# A nanobody against a Caproicibacterium baseplate assembly protein

How does a small binder hold a surface that mixes charged side chains, exposed backbone and patches of hydrocarbon? Every polar group it covers gives up water and needs a partner in return. That is the problem posed by this site on a baseplate assembly protein from Caproicibacterium. Nothing here is measured: all structures and outcomes are computed predictions.

The target, possibly one domain of the protein: MLNQLLQAAPVQEPAQMGKITGAANVQTLTDYAGVQMCAPWGVRWRAPDGTRAVLLKTEDGVVCTGVPFDGTTLQPGELLLCAEGGAQIYLKANGEVVINGQTFPAVKQERANGNSN

The starting nanobody: QVQLVESGGGLVQPGRSLRLSCAASGYTVSNKRGAWYRQAPGKQRELVASISDGGILNYADSVKGRFTISRDNGKNTVYLQMNSLKPEDTAVYYCNVDFTPYWGQGTQVTVSS

In silico complex, binder last:
């Protein structure tokens, strides 16, 4: 089974934990500059200094893959966007959206009976 | 399930001290961001102090040197020690842990002569 020996030699380095110290700087045992942040396309974030970060080494340099968190602060099926100043967009499992404490109801089909406008 | 309960506010004279407490239940505060915000009537809620998940402390300029945030993992509580209180510190104070969308009712701090 020569194929198994070839598959047992991955070239990727292990992920590292670091501490964000600037827009593109992360401190580990080795301080990194020029670190790129990974996020879904169209989403940009900049965490405050002291935030823990997960780093990977790639062929194009060191990237930050994200900030670890545990899931105990949300219920299953929820999404949350938040920022340092307290702004929040919270998508609840029941379909409600809460923006800075203001609740927007879940989508309904009630517009069918409001067509008569 | 996740709850935050603020306490320790009150009416005090300028120059006095208060210690605010934020008791969390339904999850732990250890290794999580803790923060205190305040909101005065007619004003926006503002960040007062934070302790990052990595333990770095940040303070609003208006409270630096007077306020200290801390975290007690054994009591599952985040604190705000407020010294040298001024009338402009009058506000309702809210805590937050790990950016949870579950806010408490806050605790009123009133500083007046």
């Amino acid at each position: 089974m020569l194929n198994q020996l070839l598959q047992a030699a991955p070239v990727q380095e292990p992920a590292q934990m670091g501490k964000i110290t600037g827009a593109a700087n992360v401190q580990t045992l080795t301080d990194y500059a020029g670190v790129q942040m990974c996020a879904p396309w169209g989403v940009r974030w900049r965490a405050p200094d002291g935030t823990r970060a997960v780093l990977l080494k790639t062929e194009d340099g060191v990237v930050c893959t994200g900030v670890p968190f545990d899931g105990t602060t949300l219920q299953p099926g929820e999404l949350l966007l938040c920022a340092e100043g307290g702004a929040q967009i919270y998508l609840k499992a029941n379909g409600e959206v809460v923006i800075n404490g203001q609740t927007f109801p879940a989508v309904k089909q009630e517009r069918a009976n409001g067509n008569s406008n | 399930q996740v709850q935050l309960v603020e306490s320790g506010g009150g009416l005090v004279q300028p120059g006095r001290s208060l210690r605010l407490s934020c008791a969390a239940s339904g999850y732990t505060v250890s290794n999580k961001r803790g923060a205190w915000y305040r909101q005065a009537p007619g004003k926006q809620r503002e960040l007062v102090a934070s302790i990052s998940d990595g333990g770095i402390l940040n303070y609003a300029d208006s409270v630096k040197g007077r306020f200290t945030i801390s975290r007690d993992n054994g009591k599952n509580t985040v604190y705000l020690q407020m010294n040298s209180l001024k009338p402009e510190d009058t506000a309702v104070y809210y805590c937050n842990v790990d950016f949870t969308p579950y806010w408490g009712q806050g605790t009123q701090v009133t500083v007046s002569s």

Numbering runs sequentially along each chain, with no antibody scheme. Target residues are always labelled as such; all others are the binder's. Each mutant is built on, and compared with, the working design, meaning the best so far.

## CDR2 and position 99 of CDR3

Does p.Ile56Val leave the binder's affinity intact?

Result: Predicted affinity actually increases, and this mutant becomes the working design. Ile56 in CDR2 rests against target Gly50, and valine does the same with one carbon fewer. The extra carbon seems dispensable, though the contacts do not explain the gain.

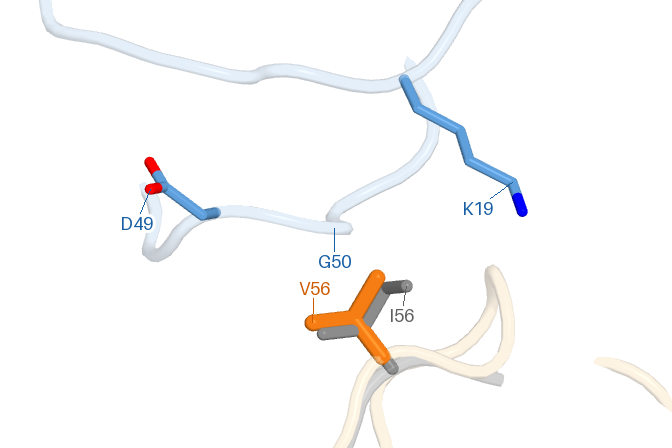
The p.Ile56Val mutation near target Lys19, Asp49 and Gly50, with the old side chain gray, the new one orange and target residues blue. Here and below, any dashes link polar atoms that lie close in one sampled model; the discussion ignores those that don't recur across predictions.

So if I introduce p.Phe99Ser, does binding go down?

Result: Yes, predicted binding drops. Like phenylalanine, serine at this CDR3 position touches target Cys82 and makes a backbone hydrogen bond to target Gln88, but neighboring Asp98 loses its hydrogen bond to target Thr73. The ring may cover the cysteine better or help shape the loop.

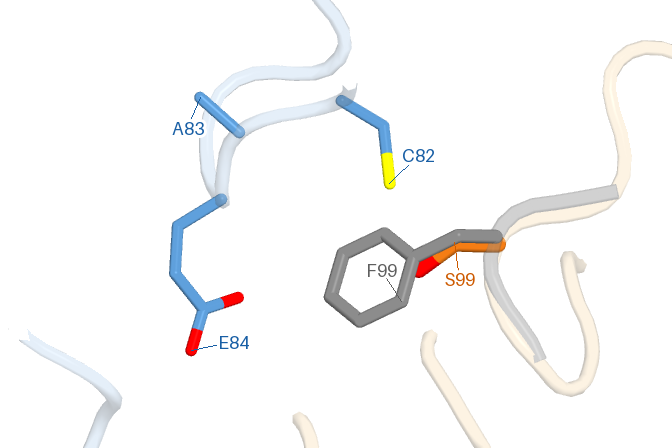
The p.Phe99Ser mutation beside target Cys82, Ala83 and Glu84.

Can I order p.Ser50Tyr with p.Phe99Ala without worrying about losing binding?

Result: No, binding is expected to drop. In CDR2, Ser50 only grazes target Glu84, whereas tyrosine lies against it and target Pro48. Ala99 still touches target Cys82 but loses the backbone bond to target Gln88, and nearby CDR3 contacts shift. Removing the ring is again suspect, though either mutation could be responsible.

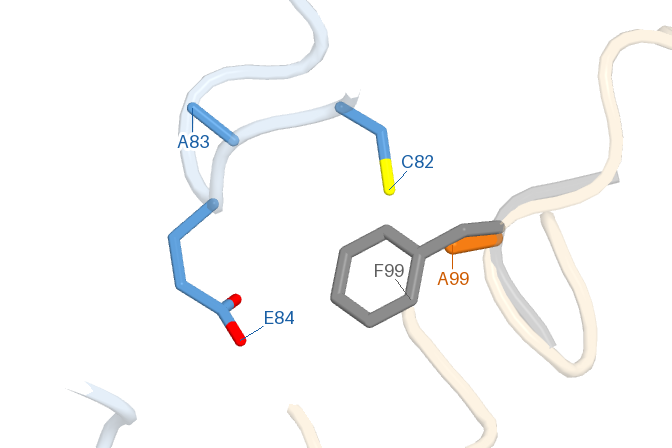
The p.Phe99Ala mutation beside target Cys82, Ala83 and Glu84.

Would p.Asp53Gly tighten or loosen the grip on the target?

Result: Loosen it, the prediction says. Asp53 in CDR2 lies against target Thr51 and Arg52 and hydrogen-bonds to the latter's backbone. Glycine, with no side chain, gives up that hold, and new contacts from Asn31, Arg33 and Val56 apparently cannot compensate.

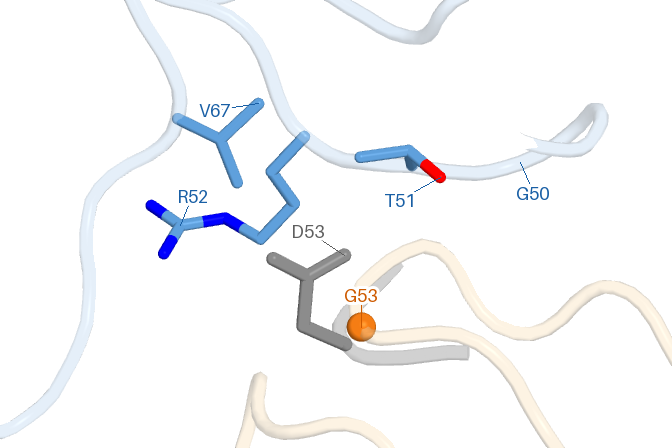
The p.Asp53Gly mutation near target Gly50, Thr51 and Arg52.

Is the mutant with p.Ser52Thr, p.Asn58Arg and p.Phe99Tyr predicted to strengthen or weaken binding?

Result: It is predicted to strengthen it, and all three mutations enter the working design. In CDR2, Thr52 keeps serine's bond to the backbone of target Gly50, and Arg58, like asparagine, only brushes the target. Tyr99 keeps the ring on target Cys82, and its hydroxyl offers a new hydrogen bond to target Glu84. Meanwhile Tyr102 trades its bond with target Tyr90 for the backbone of target Thr73. The added hydroxyl is a plausible cause, but it is not tested alone.

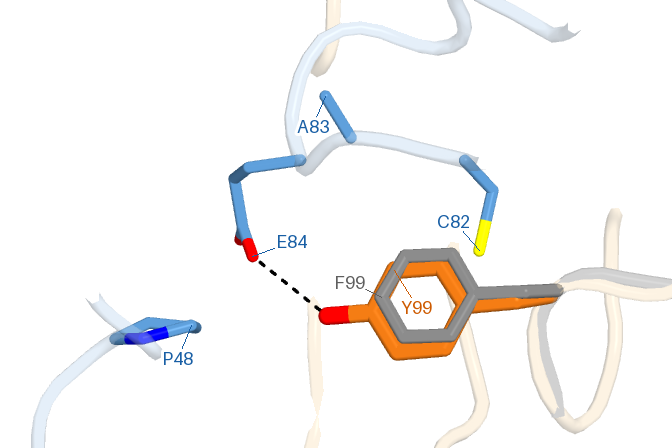
The p.Phe99Tyr mutation beside target Cys82, Ala83 and Glu84.

## CDR1 and CDR3 around the target's acids

Does p.Arg33Tyr with p.Pro101Lys leave affinity intact?

Result: No, predicted affinity falls sharply. Arg33 in CDR1 normally forms a salt bridge with target Glu84, and Pro101 in CDR3 nestles against target Leu74, Leu80 and Tyr90. The mutant cannot be placed reliably, so its contacts are unknown. Removing a paired charge and bringing a charge to a greasy patch could each hurt.

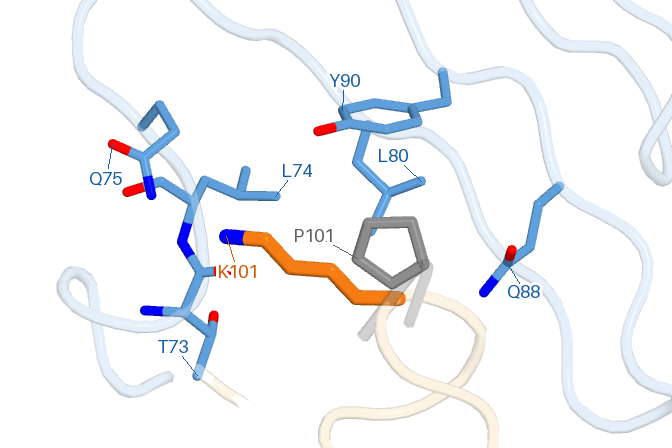
The p.Pro101Lys mutation, laid onto the earlier design's pose, near target Leu74, Leu80 and Tyr90.

If I introduce p.Asp98His, p.Tyr99Trp and p.Tyr102Ile, does binding go down?

Result: Yes, modelled binding drops. His98 keeps aspartate's bond to the backbone of target Asp70 and adds contacts. Trp99 spreads over target Cys82, Ala83 and Glu84 but loses the bonds to target Glu84 and Gln88, while Ile102 lets go of target Thr73. Extra bulk seems a poor trade for those hydrogen bonds.

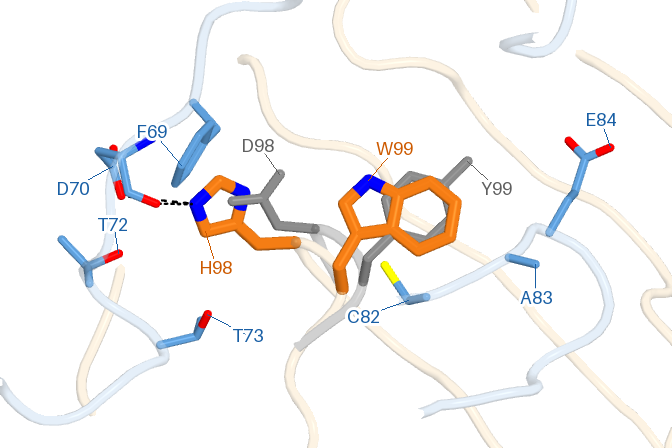
The p.Tyr99Trp and p.Asp98His mutations near target Asp70, Thr73, Cys82 and Glu84.

Can I order p.Lys32Gly, p.Arg33His and p.Ser50Thr without risking binding?

Result: No, binding is predicted to drop. Gly32 abandons lysine's salt bridge to target Asp70, and His33, shorter than arginine and mostly neutral, hardly reaches target Glu84. Thr50 settles against that glutamate and Asn31 bonds to the aspartate, but neutral contacts probably cannot replace the lost charge pairs.

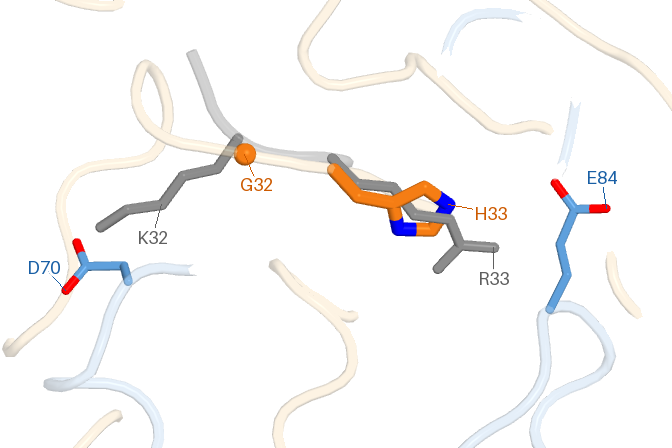
The p.Arg33His and p.Lys32Gly mutations opposite target Asp70 and Glu84.

Would p.Lys32Arg with p.Arg33Lys tighten or loosen the grip?

Result: Loosen it greatly, by prediction, even though net charge is unchanged. Arg32 preserves the salt bridge to target Asp70. Lys33, however, finds no lasting contact, where arginine held both the side chain and backbone of target Glu84. Tyr102 also leaves target Thr73. Arginine's longer reach and forked tip probably matter at position 33, although the swap does not isolate it.

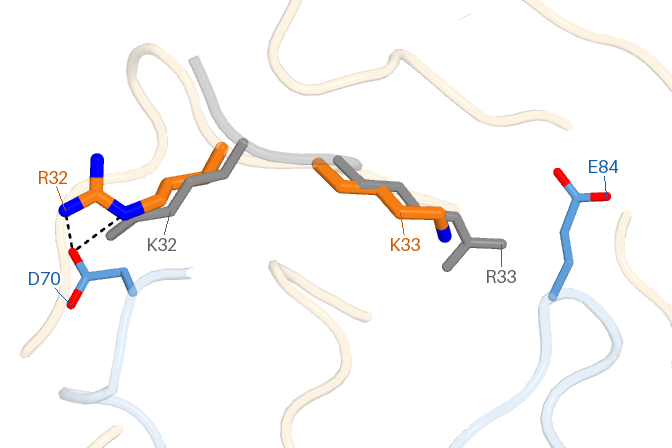
The p.Lys32Arg and p.Arg33Lys mutations opposite target Asp70 and Glu84.

## The CDR2 turn and position 98

Is p.Asp53Asn predicted to strengthen or weaken binding?

Result: It is predicted to strengthen it, and Asn53 joins the working design. The amide forfeits aspartate's salt bridge to target Arg52 but keeps the backbone bond and the fit against target Thr51 and Arg52. Elsewhere, Val56 reaches target Lys19, Arg58 bonds to the backbone of target Asp49, and Tyr99 leans on target Glu84. A neutral group of the same shape may be cheaper to strip of water.

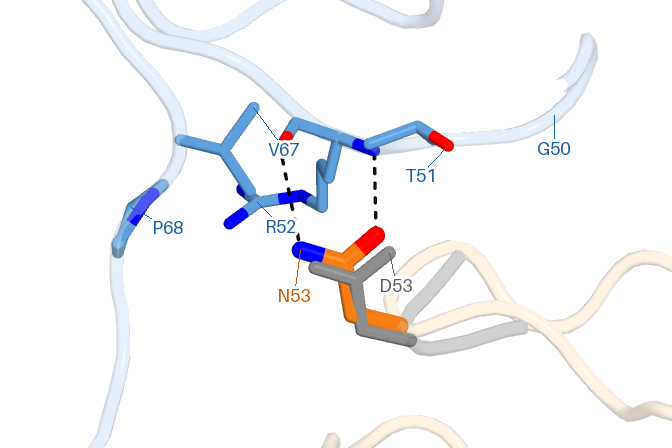
The p.Asp53Asn mutation near target Gly50, Thr51 and Arg52.

Does p.Asn53Thr leave affinity intact?

Result: No, computed affinity drops. Threonine still bonds to the backbone of target Arg52, but it no longer rests on target Thr51, and Val56 loses target Lys19. The hydrogen bond alone seems insufficient; branching close to the backbone may spoil the fit.

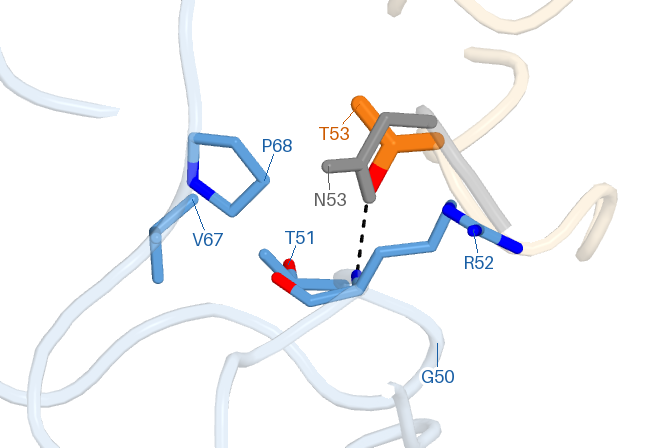
The p.Asn53Thr mutation near target Gly50, Thr51 and Arg52.

So if I introduce p.Asp98Phe, does binding go down?

Result: Yes, it drops in the prediction. Asp98 touches target Phe69 and bonds to the backbone of target Asp70. Phenylalanine's ring cannot make that bond and lies on target Thr73 instead. Tyr99 and Tyr102 each lose a hydrogen bond too, suggesting that the polar anchor helps position CDR3.

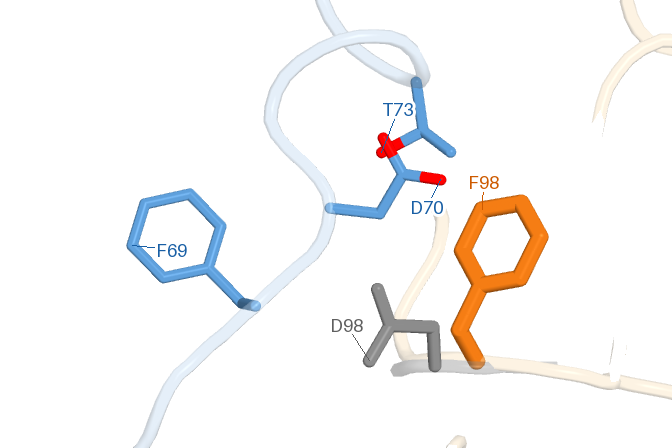
The p.Asp98Phe mutation near target Phe69, Asp70 and Thr73.

Can I order p.Gly54Tyr without worrying about binding?

Result: No, binding is expected to fall. Gly54 bonds through its backbone to target Lys19. Tyrosine lies across target Gly18, Lys19 and Arg52, but that bond disappears, as does the contact between Val56 and target Lys19. The turn may need a backbone shape that glycine adopts most easily.

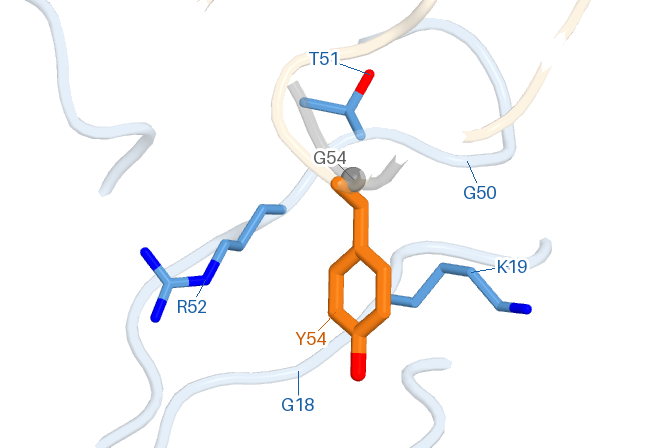
The p.Gly54Tyr mutation near target Gly18, Lys19 and Arg52.

## CDR3 and the neighboring loops

Would p.Tyr27Phe, p.Asn96Leu and p.Pro101Leu together tighten or loosen the grip?

Result: The predicted grip loosens markedly. In CDR1, Phe27 only skims target Thr73, on which tyrosine rested. In CDR3, Leu96 loses asparagine's faint contact with target Gln88, and Leu101 keeps target Leu80 and Tyr90 but loses target Leu74. Tyr37 and Tyr99 shed contacts as well, so these greasier side chains may unseat the wider interface.

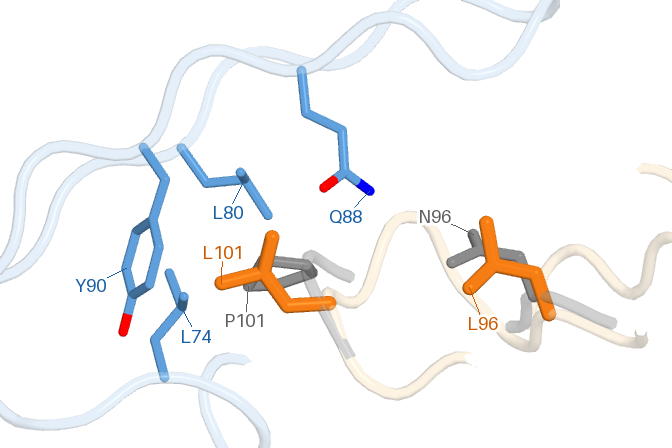
The p.Pro101Leu and p.Asn96Leu mutations near target Leu74, Leu80, Gln88 and Tyr90.

Is p.Asn53Val predicted to strengthen or weaken binding?

Result: It is predicted to weaken it substantially. Valine touches target Arg52 but loses both the backbone bond and target Thr51, and Gly54 and Arg58 lose their hydrogen bonds too. Valine is shaped like threonine without the hydroxyl, so position 53 seems to need polarity as well as fit.

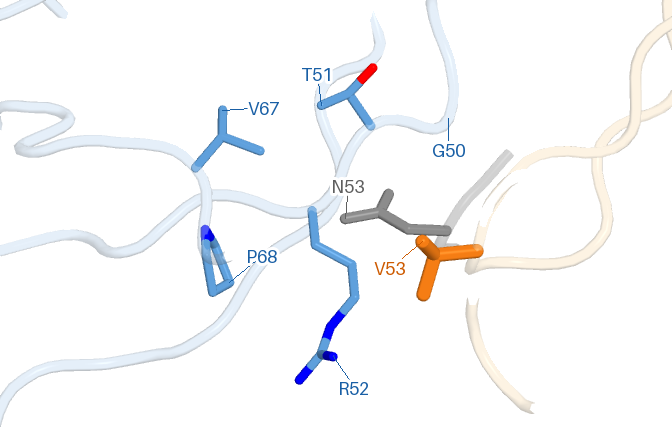
The p.Asn53Val mutation near target Gly50, Thr51 and Arg52.

Do p.Gly54Phe, p.Val56Gly and p.Pro101Ser leave affinity intact?

Result: No, predicted affinity drops steeply. No dependable binding arrangement emerges, so we can reason only from what is replaced: the glycine that bonds to target Lys19, the valine covering target Lys19 and Gly50, and the proline on the target's leucine patch. The blame cannot be divided among them.

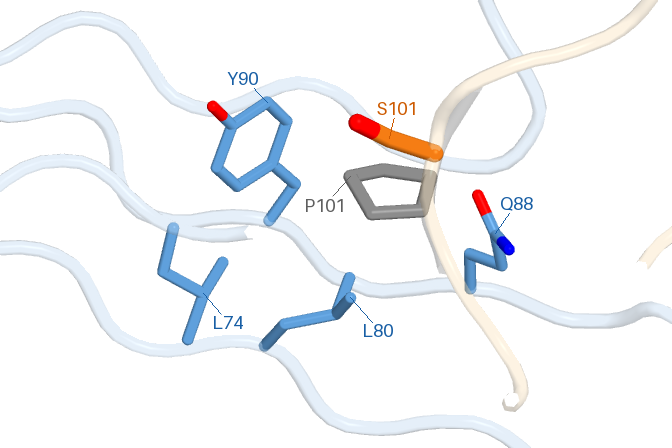
The p.Pro101Ser mutation near target Leu74, Leu80 and Tyr90.

If I introduce p.Val56Arg, p.Arg58Asn and p.Tyr99Leu, does binding go down?

Result: Yes, modelled binding goes far down. Arg56 gains a salt bridge to target Asp49 but leaves target Lys19. Asn58 loses arginine's hold on target Pro48 and the backbone of target Asp49, and Leu99 keeps target Cys82 while losing target Glu84 and Gln88. A new charge pair apparently cannot repay these losses.

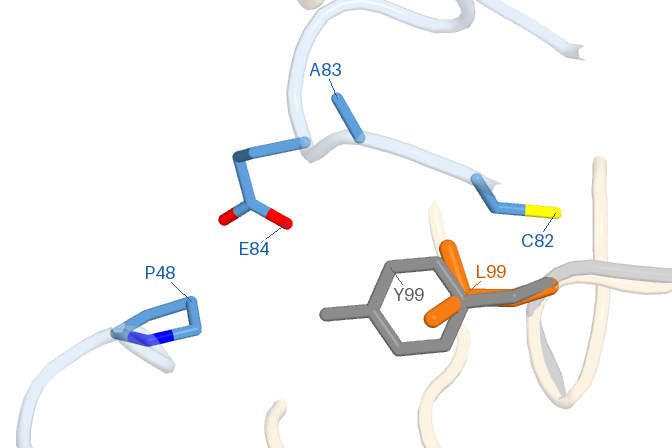
The p.Tyr99Leu mutation beside target Cys82, Ala83 and Glu84.

Can I order p.Asn96Phe, p.Asp98Glu and p.Tyr102Ala without fear of losing binding?

Result: No, a large loss is predicted, and the mutant's placement is too uncertain to read contacts from. It puts a ring where Asn96 grazed target Gln88, lengthens the anchor to target Asp70, and removes the tyrosine holding target Thr73. Any of these could disturb CDR3.

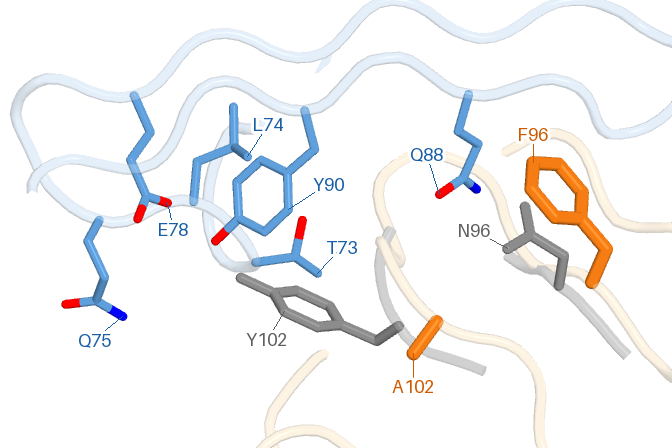
The p.Tyr102Ala and p.Asn96Phe mutations near target Thr73, Gln88 and Tyr90.

Would p.Gly55Asp with p.Pro101Gln tighten or loosen the grip?

Result: Tighten it, according to the prediction, and both mutations are kept. Position 55 in CDR2 makes no lasting target contact before or after. Gln101 gives up target Leu74 but stays on target Leu80 and Tyr90, adding hydrogen bonds to that tyrosine and to the backbone of target Thr73. Tyr99 loses its backbone bond to target Gln88. Glutamine's amide seems suited to the patch's polar rim, though Asp55 may contribute indirectly.

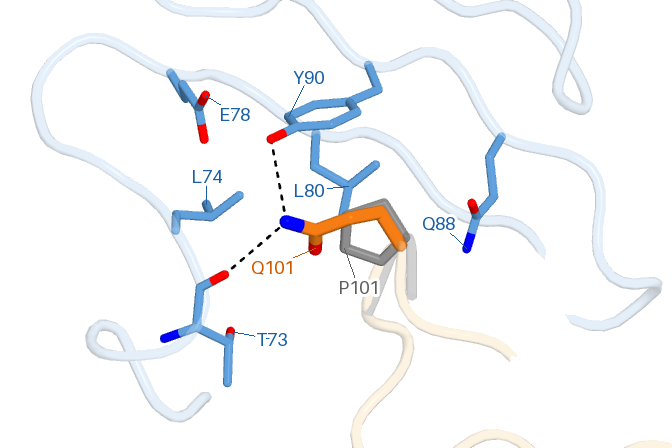
The p.Pro101Gln mutation near target Thr73, Leu74, Leu80 and Tyr90.

## The whole interface

This last mutant is the best overall, with a confidently modelled interface and predicted binding far better than at the start. It carries p.Ser52Thr, p.Asp53Asn, p.Gly55Asp, p.Ile56Val, p.Asn58Arg, p.Phe99Tyr and p.Pro101Gln.

Its sequence: QVQLVESGGGLVQPGRSLRLSCAASGYTVSNKRGAWYRQAPGKQRELVASITNGDVLRYADSVKGRFTISRDNGKNTVYLQMNSLKPEDTAVYYCNVDYTQYWGQGTQVTVSS

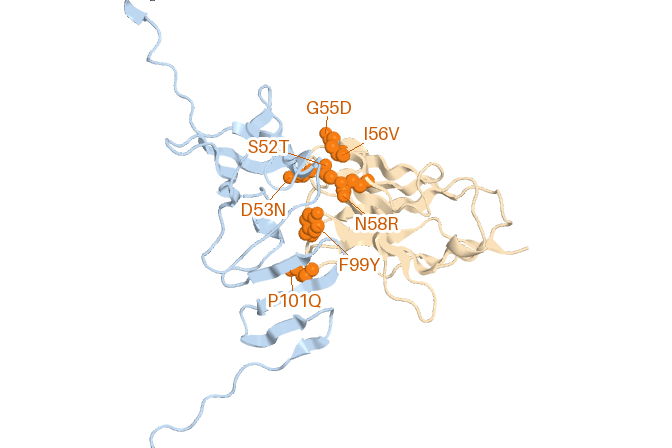
The final complex, with the target pale blue, the binder pale orange and side chains that differ from the start as orange spheres.

So what does this target want? In CDR1, the predictions favor a positive charge at position 32 for target Asp70 and arginine at 33 for target Glu84. The framework's Tyr37 and Leu47 also meet that glutamate, though neither is varied here.

In CDR2, single mutations give the clearest evidence: asparagine at 53 against target Thr51 and Arg52, glycine at 54 beside target Lys19, and compact valine at 56 over target Gly50. Thr52 and Arg58 add bonds to the target's backbone.

In CDR3, the predictions favor a polar anchor at 98 for the backbone of target Asp70, tyrosine at 99 between target Cys82 and Glu84, glutamine at 101 against target Leu80 and Tyr90, and tyrosine at 102 on target Thr73. The last three preferences rest largely on combined mutations and are less certain.

They argue against shrinking position 99, against glycine, threonine or valine at 53, against treating lysine as a substitute for Arg33, and against trading hydrogen bonds for bulk at 54 or 98.